An arginine sits on a loop just past a helix, in a site where charged side chains mingle with the greasy residues of nearby strands. It belongs to our target, a putative pyridoxamine 5'-phosphate oxidase domain-containing protein from Nocardioidaceae, and the binder facing it is a nanobody. Every structure here is computed, and the effect of each substitution is inferred from the modelled interface rather than measured.

The target: MTAALVAESARRSRVCWLSYAYDEAGDRVRVEGRLVWHLWHEDALVVLSCPGPAEQVLPGIDRTGRVEVTMRSKDTKGRLLTWTGMVEVVEVGTASWSGHVEALLGVRLNLPDVDAAREDWAEHGIIVRIRPLPAPVG

The starting nanobody: QVQLVETGGGLVQAGGSLRLSCATSGFTFTFYVQGWYRQAPGKERELVASITDDGSTNYADSVKGRFTISRDNAKNTISLEMNSLKPDDTAVYYCNIKPIGNDEAQNWGQGTQVTVSS

A model of the two together, with the target as the first chain:
Amino acid sequence: MTAALVAESARRSRVCWLSYAYDEAGDRVRVEGRLVWHLWHEDALVVLSCPGPAEQVLPGIDRTGRVEVTMRSKDTKGRLLTWTGMVEVVEVGTASWSGHVEALLGVRLNLPDVDAAREDWAEHGIIVRIRPLPAPVG
Amino acid sequence: QVQLVETGGGLVQAGGSLRLSCATSGFTFTFYVQGWYRQAPGKERELVASITDDGSTNYADSVKGRFTISRDNAKNTISLEMNSLKPDDTAVYYCNIKPIGNDEAQNWGQGTQVTVSS
């Protein structure tokens, strides 16, 4: 499995499955196979989590350091590719945040008010970058 | 307001076929899952088939090979082609839409009855 296959597969897909774990109230909570939409941006898988009836919500994504990502491989339909990524939370109020928001808005269509979405995401949202680890995925 | 309108239910003999349709409007999602669920008397509602906005499908084991879900993006319509129907397929069938990644934001139709006589 190569980094190029991961990047091209991520560019060609809009959805993937995430599996990860985080601590909550003294318990280890697992999220397994959660279907999410994503964007490949600047060598990372970018995922938004924001409450509300029209957005996706990824509990604990800002409290996990690693995630398994499963997506369809660009090389064959139906063949799944699983890789481990390192999670970095994008800090609100930075140029990086603004750049990621605009990239996400470029694919998040049908919003009735884009300016309201920018404000809502800044106030209530979490954006993470998931970069492939150099360690070994089969 | 999200609205879902199911059509195509009815009475059919075992071995027969039906095609259900569901037109959906009023949602603001870009990335979403649409699906058919069913509920037989005395049972919990179960997923029958689902399809994402980009065409990825999933089927319950009990209907694989007999049912086909499809989607017409231009009309925001999904269909369920049901072949080789069995009495055990008798249920109310519900259309559903939700944003990807948010199971709490599910939107349901009123359901359409499918009855398969032996």

Numbering runs sequentially along each chain, with no antibody scheme. At the start, the binder's CDR1 lies against that arginine, R108, and its neighbours. CDR2 reaches target R72, and CDR3 meets the strand around target L35 and the loop around target P53.

The first step changes T to D at position 30, in CDR1. The threonine hydrogen bonds to target R108 and the backbone of L109, and rests against both. Carrying this substitution, the complex is predicted to be far more stable than the starting one. The aspartate keeps the bond to L109, forms a salt bridge with R108, and hydrogen bonds to N110, including its backbone. A carboxylate likely suits a loop offering both positive charge and hydrogen bond donors. Elsewhere, binder D103 gains a salt bridge with target R34, while binder T28, F29 and G101 give up some backbone bonds. D30 joins the running best.

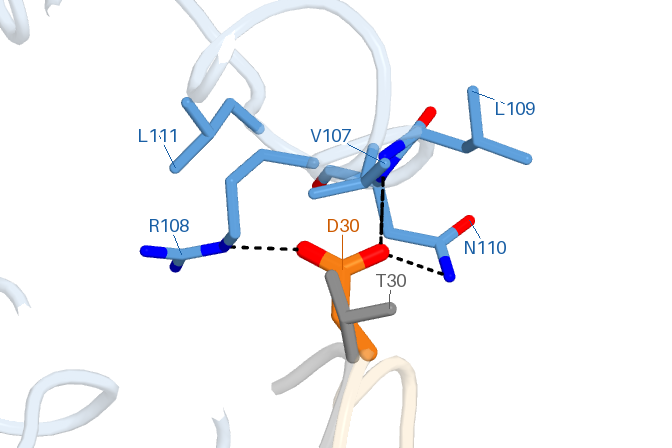
T to D at position 30 beside target R108, L109 and N110, with the old side chain gray, the new one orange and the target's residues blue. Throughout, dashed lines are the polar contacts of just the one model drawn; the text follows the consensus of the predictions, so the two can differ.

Next come S to T at position 56, in CDR2, and A to T at position 105, in CDR3. The serine hydrogen bonds to target R72, and the alanine only grazes target P53. The predicted effect on affinity is beneficial. T56 trades the bond to R72 for packing against target V15 and W17, T105 hydrogen bonds to the backbone of P53, and binder T52 also settles against V15. Threonine plausibly offers a useful methyl in one place and a useful hydroxyl in the other, though we can't divide the credit. Both are carried forward.

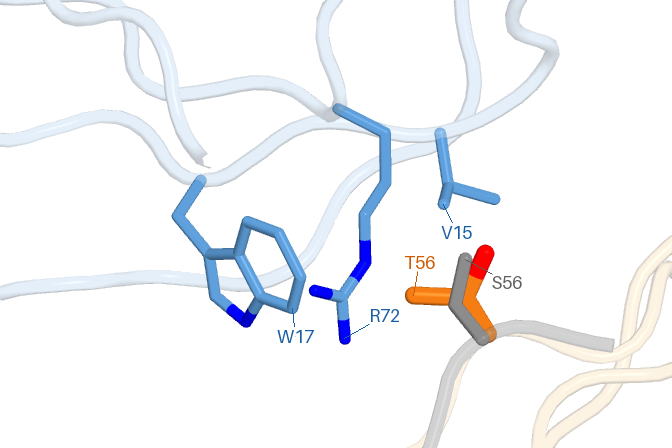
S to T at position 56, with target V15, W17 and R72.

Now take D to Y at position 103, where the CDR3 aspartate pairs with target R34. When you put this into the binder, predicted affinity falls sharply. The tyrosine lies against R34, but the salt bridge is gone, as is the backbone bond from binder G101 to that arginine. An aromatic ring seems a poor replacement for the charge here, and D103 stays.

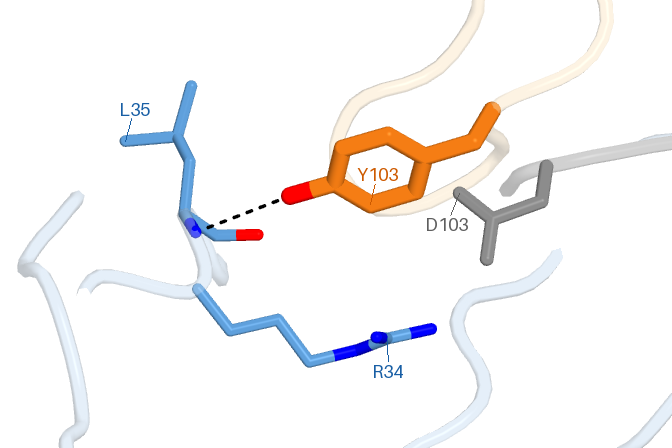
D to Y at position 103, with target R34 and L35.

The following step is T to V at position 105, whose threonine bonds to the backbone of target P53. If it goes ahead, the running best is expected to be much the better binder. The nanobody shifts on the target, V105 ends up against target W17, and binder T57 loses a backbone bond to target R72. Valine has nearly the shape of threonine but no hydroxyl, which suggests that the hydrogen bond helps hold CDR3 in place. T105 is kept.

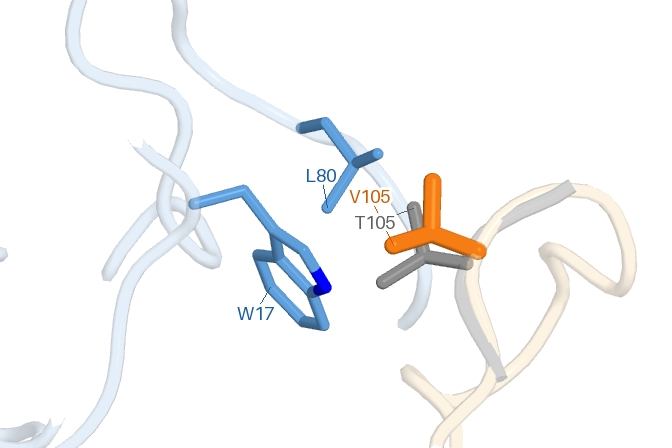
T to V at position 105, with target W17 and L80 and the old binder laid onto the new pose.

We then pair T to S at position 56 with N to S at position 102. The threonine touches target V15 and W17, while the asparagine bonds to the backbone of target G52, P53 and E55. This variant is predicted to associate far less readily than the running best, and it has no reliable placement on the target. Serine may be too short to reach across that loop. Earlier designs docked with S56, which casts suspicion on position 102, but neither substitution is isolated here. Both are dropped.

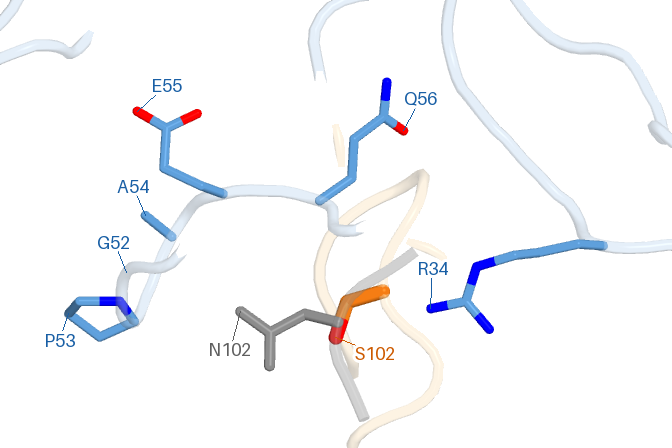
N to S at position 102, laid onto the earlier design's pose, with the target loop from G52 to Q56.

Back in CDR1, we try T to L at position 28 and D to L at position 30. T28 just brushes target N110, whereas D30 holds the polar network with R108, L109 and N110. With the two leucines, the modelled complex appears far less stable than the running best. No convincing pose emerges. Leucine can supply neither the charge nor the side-chain hydrogen bonds of D30, a likely cause, although position 28 may contribute. The running best stands.

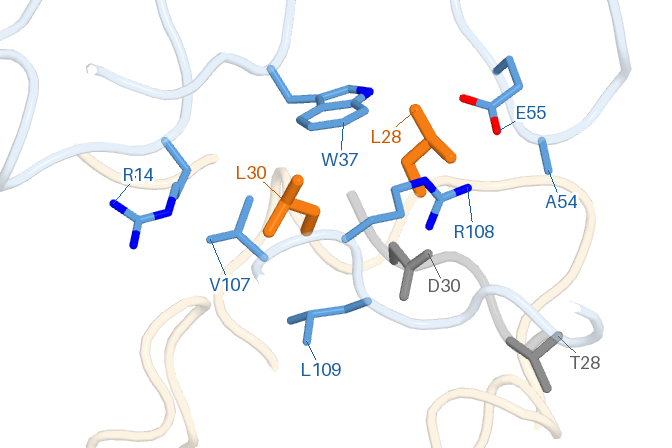
D to L at position 30 and T to L at position 28, near target V107, R108 and L109.

Another step combines F to L at position 31 with D to S at position 53. The CDR1 phenylalanine nestles among target R14, W37, V107 and R108, and the CDR2 aspartate forms a salt bridge with R14. The expected effect on affinity is strongly detrimental. The binding pose becomes uncertain. Losing the ring, the charge or both could explain it, and neither substitution is kept.

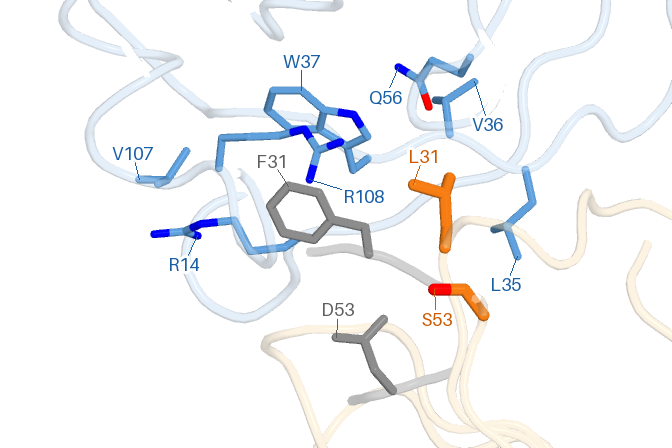
F to L at position 31 and D to S at position 53, with target R14, W37, V107 and R108.

Next is T to W at position 57, in CDR2, where the threonine meets target R72 through a backbone hydrogen bond. Put tryptophan there and predicted affinity rises. The backbone bond survives, and the new side chain packs against R72. A broad aromatic ring is a natural partner for arginine's flat, positively charged tip and long stem, which probably accounts for the gain. W57 enters the running best.

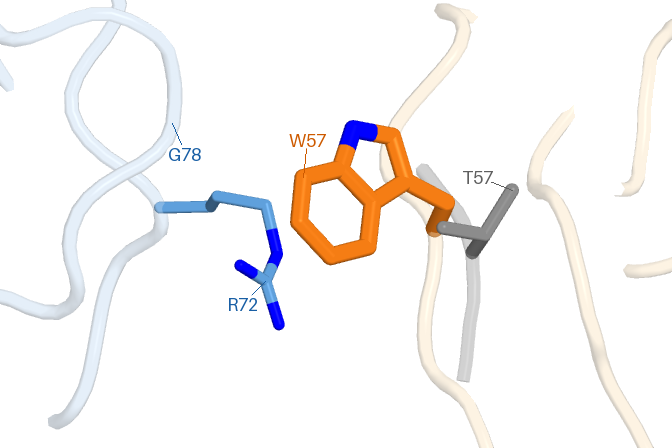
T to W at position 57, with target R72 and G78.

In CDR3, we change G to R at position 101. The glycine uses its backbone to hydrogen bond with target R34 and the backbone of target V57. With this substitution, the running best is expected to remain the far better binder. The variant finds no dependable pose. Such a close backbone approach probably leaves little room for a long side chain, so the glycine stays.

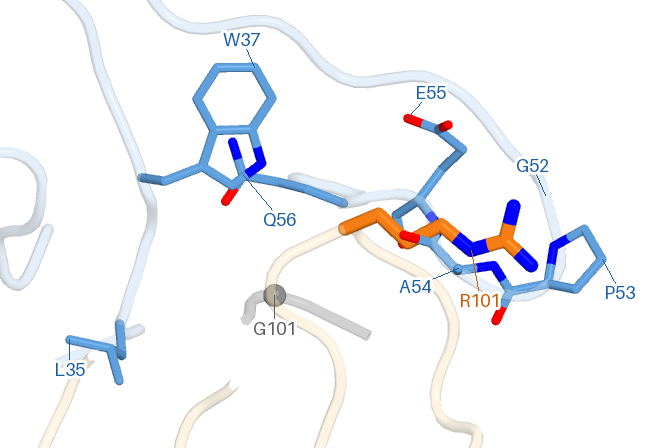
G to R at position 101, laid onto the earlier design's pose, with target L35, W37, E55 and Q56.

Nearby comes P to T at position 99, where the proline rests on target A54. The variant is predicted to associate much less readily than the running best. Its position on the target is unresolved. That small contact hardly explains so large a loss; proline's rigidity may be shaping CDR3. P99 is retained.

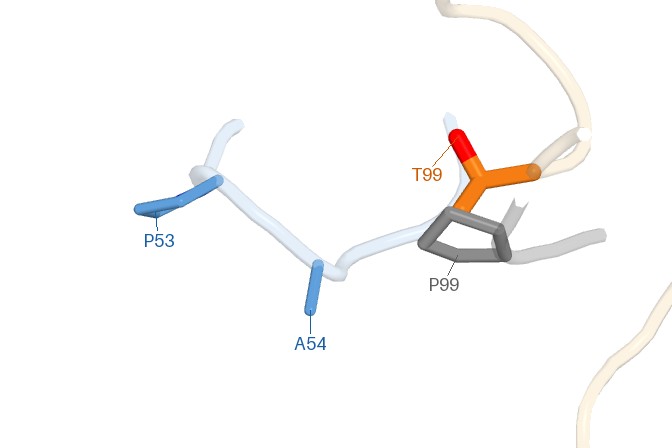
P to T at position 99, laid onto the earlier design's pose, with target P53 and A54.

Then we try G to H at position 101, again replacing the glycine that bonds to target R34 and V57. Carrying histidine, the complex is predicted to be far less stable than the running best. Once more there is no trustworthy pose. Histidine is usually neutral, so bulk or lost backbone flexibility fits both results better than charge does. G101 remains.

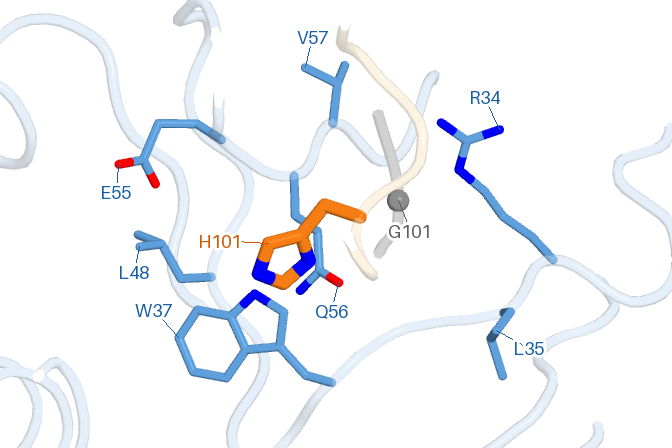
G to H at position 101, laid onto the earlier design's pose, with target R34, L35, Q56 and V57.

The next step joins W to M at position 57 with I to V at position 100. The tryptophan lies against target R72 and bonds to it through the backbone, and the isoleucine covers target L35, V36 and W37. The computed effect on affinity is severely detrimental. The binder can't be placed with confidence. Each substitution shrinks a packing side chain, so either or both may be responsible, and both are discarded.

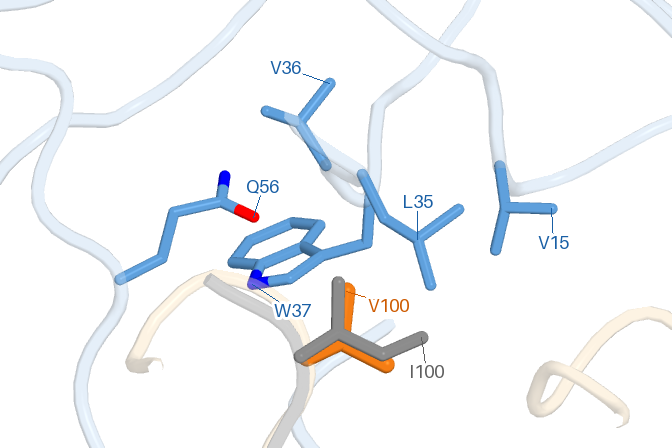
I to V at position 100, laid onto the earlier design's pose, with target L35, V36 and W37.

Now comes W to I at position 57 alone, replacing the ring that lies on target R72. When you make this substitution, predicted affinity drops steeply. Isoleucine makes no lasting contact with the target, and binder V33 loses touch with target L35. Hydrophobicity alone apparently isn't enough, since even the small, polar threonine held the backbone bond. W57 stays.

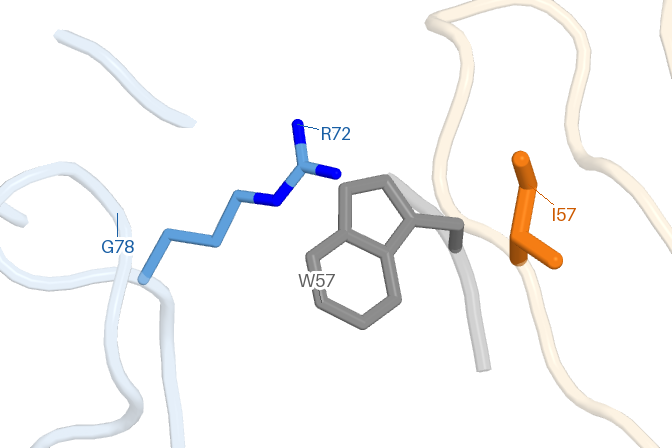
W to I at position 57, with target R72 and G78.

We return to the glycine bonded to target R34 and V57, with G to W at position 101. If this goes ahead, the running best is predicted to outperform the variant by a wide margin. No settled pose appears, consistent with a spot too tight for a large ring. The substitution is dropped.

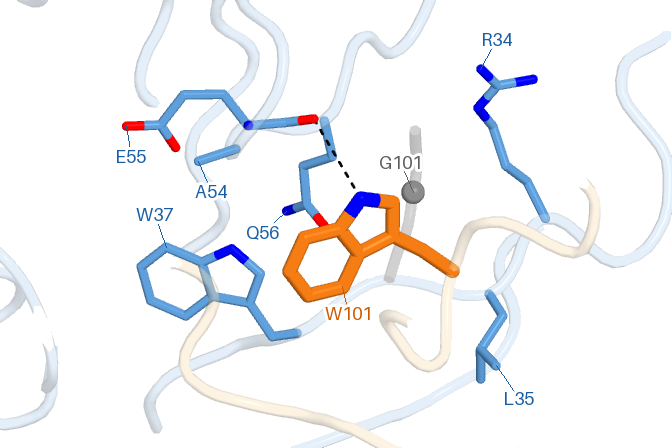
G to W at position 101, with target R34, L35, W37 and Q56.

G to F at position 101 replaces the same glycine, with its backbone bonds to target R34 and V57. The variant is expected to associate far less readily than the running best. This time there is a pose: F101 packs against target A54, E55 and Q56, but the glycine's backbone bonds are gone. Binder P99 leaves target A54, N102 loses target G52, and V33 loses target L35, although binder D54 gains a bond to the backbone of target V15. The ring seems to fit only by displacing its neighbours, and G101 is kept.

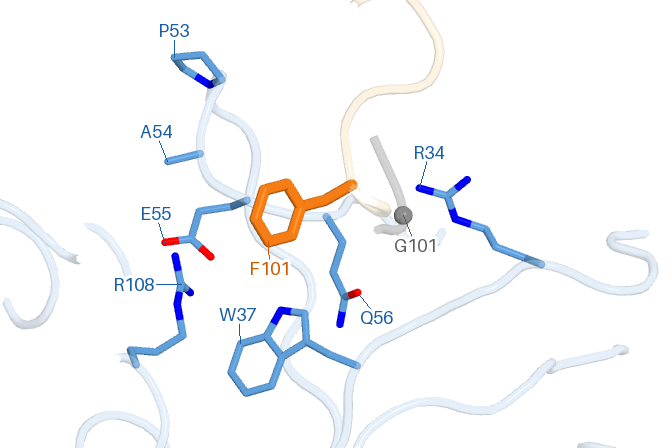
G to F at position 101, with target R34, A54, E55 and Q56.

The best design overall carries D30, T56, W57 and T105. Its interface is modelled with confidence, and it is predicted to bind far better than the start.

The final nanobody: QVQLVETGGGLVQAGGSLRLSCATSGFTFDFYVQGWYRQAPGKERELVASITDDGTWNYADSVKGRFTISRDNAKNTISLEMNSLKPDDTAVYYCNIKPIGNDETQNWGQGTQVTVSS

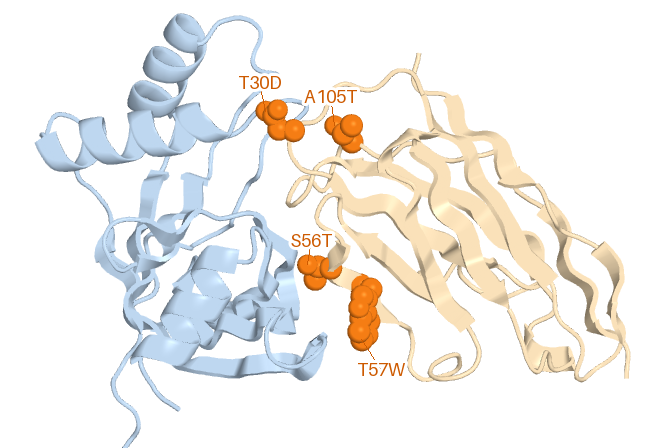
The whole final complex, with the target pale blue, the binder pale orange and the side chains that differ from the start as orange spheres.

For this target, the predictions favor a partner matched to each arginine: acidic side chains at binder positions 30 and 103 for target R108 and R34, and tryptophan at 57 for R72. They favor a hydroxyl at 105 to meet the backbone of target P53, with proline at 99 and glycine at 101 preserving the close fit of CDR3. On evidence from paired substitutions only, they also support F31, T56 and I100 against the target's hydrophobic surfaces, D53 near target R14, and N102 along the loop from target G52 to E55. They argue against trading salt bridges or hydrogen bonds for plain hydrophobic contact, against isoleucine at 57, and against any bulky side chain at 101.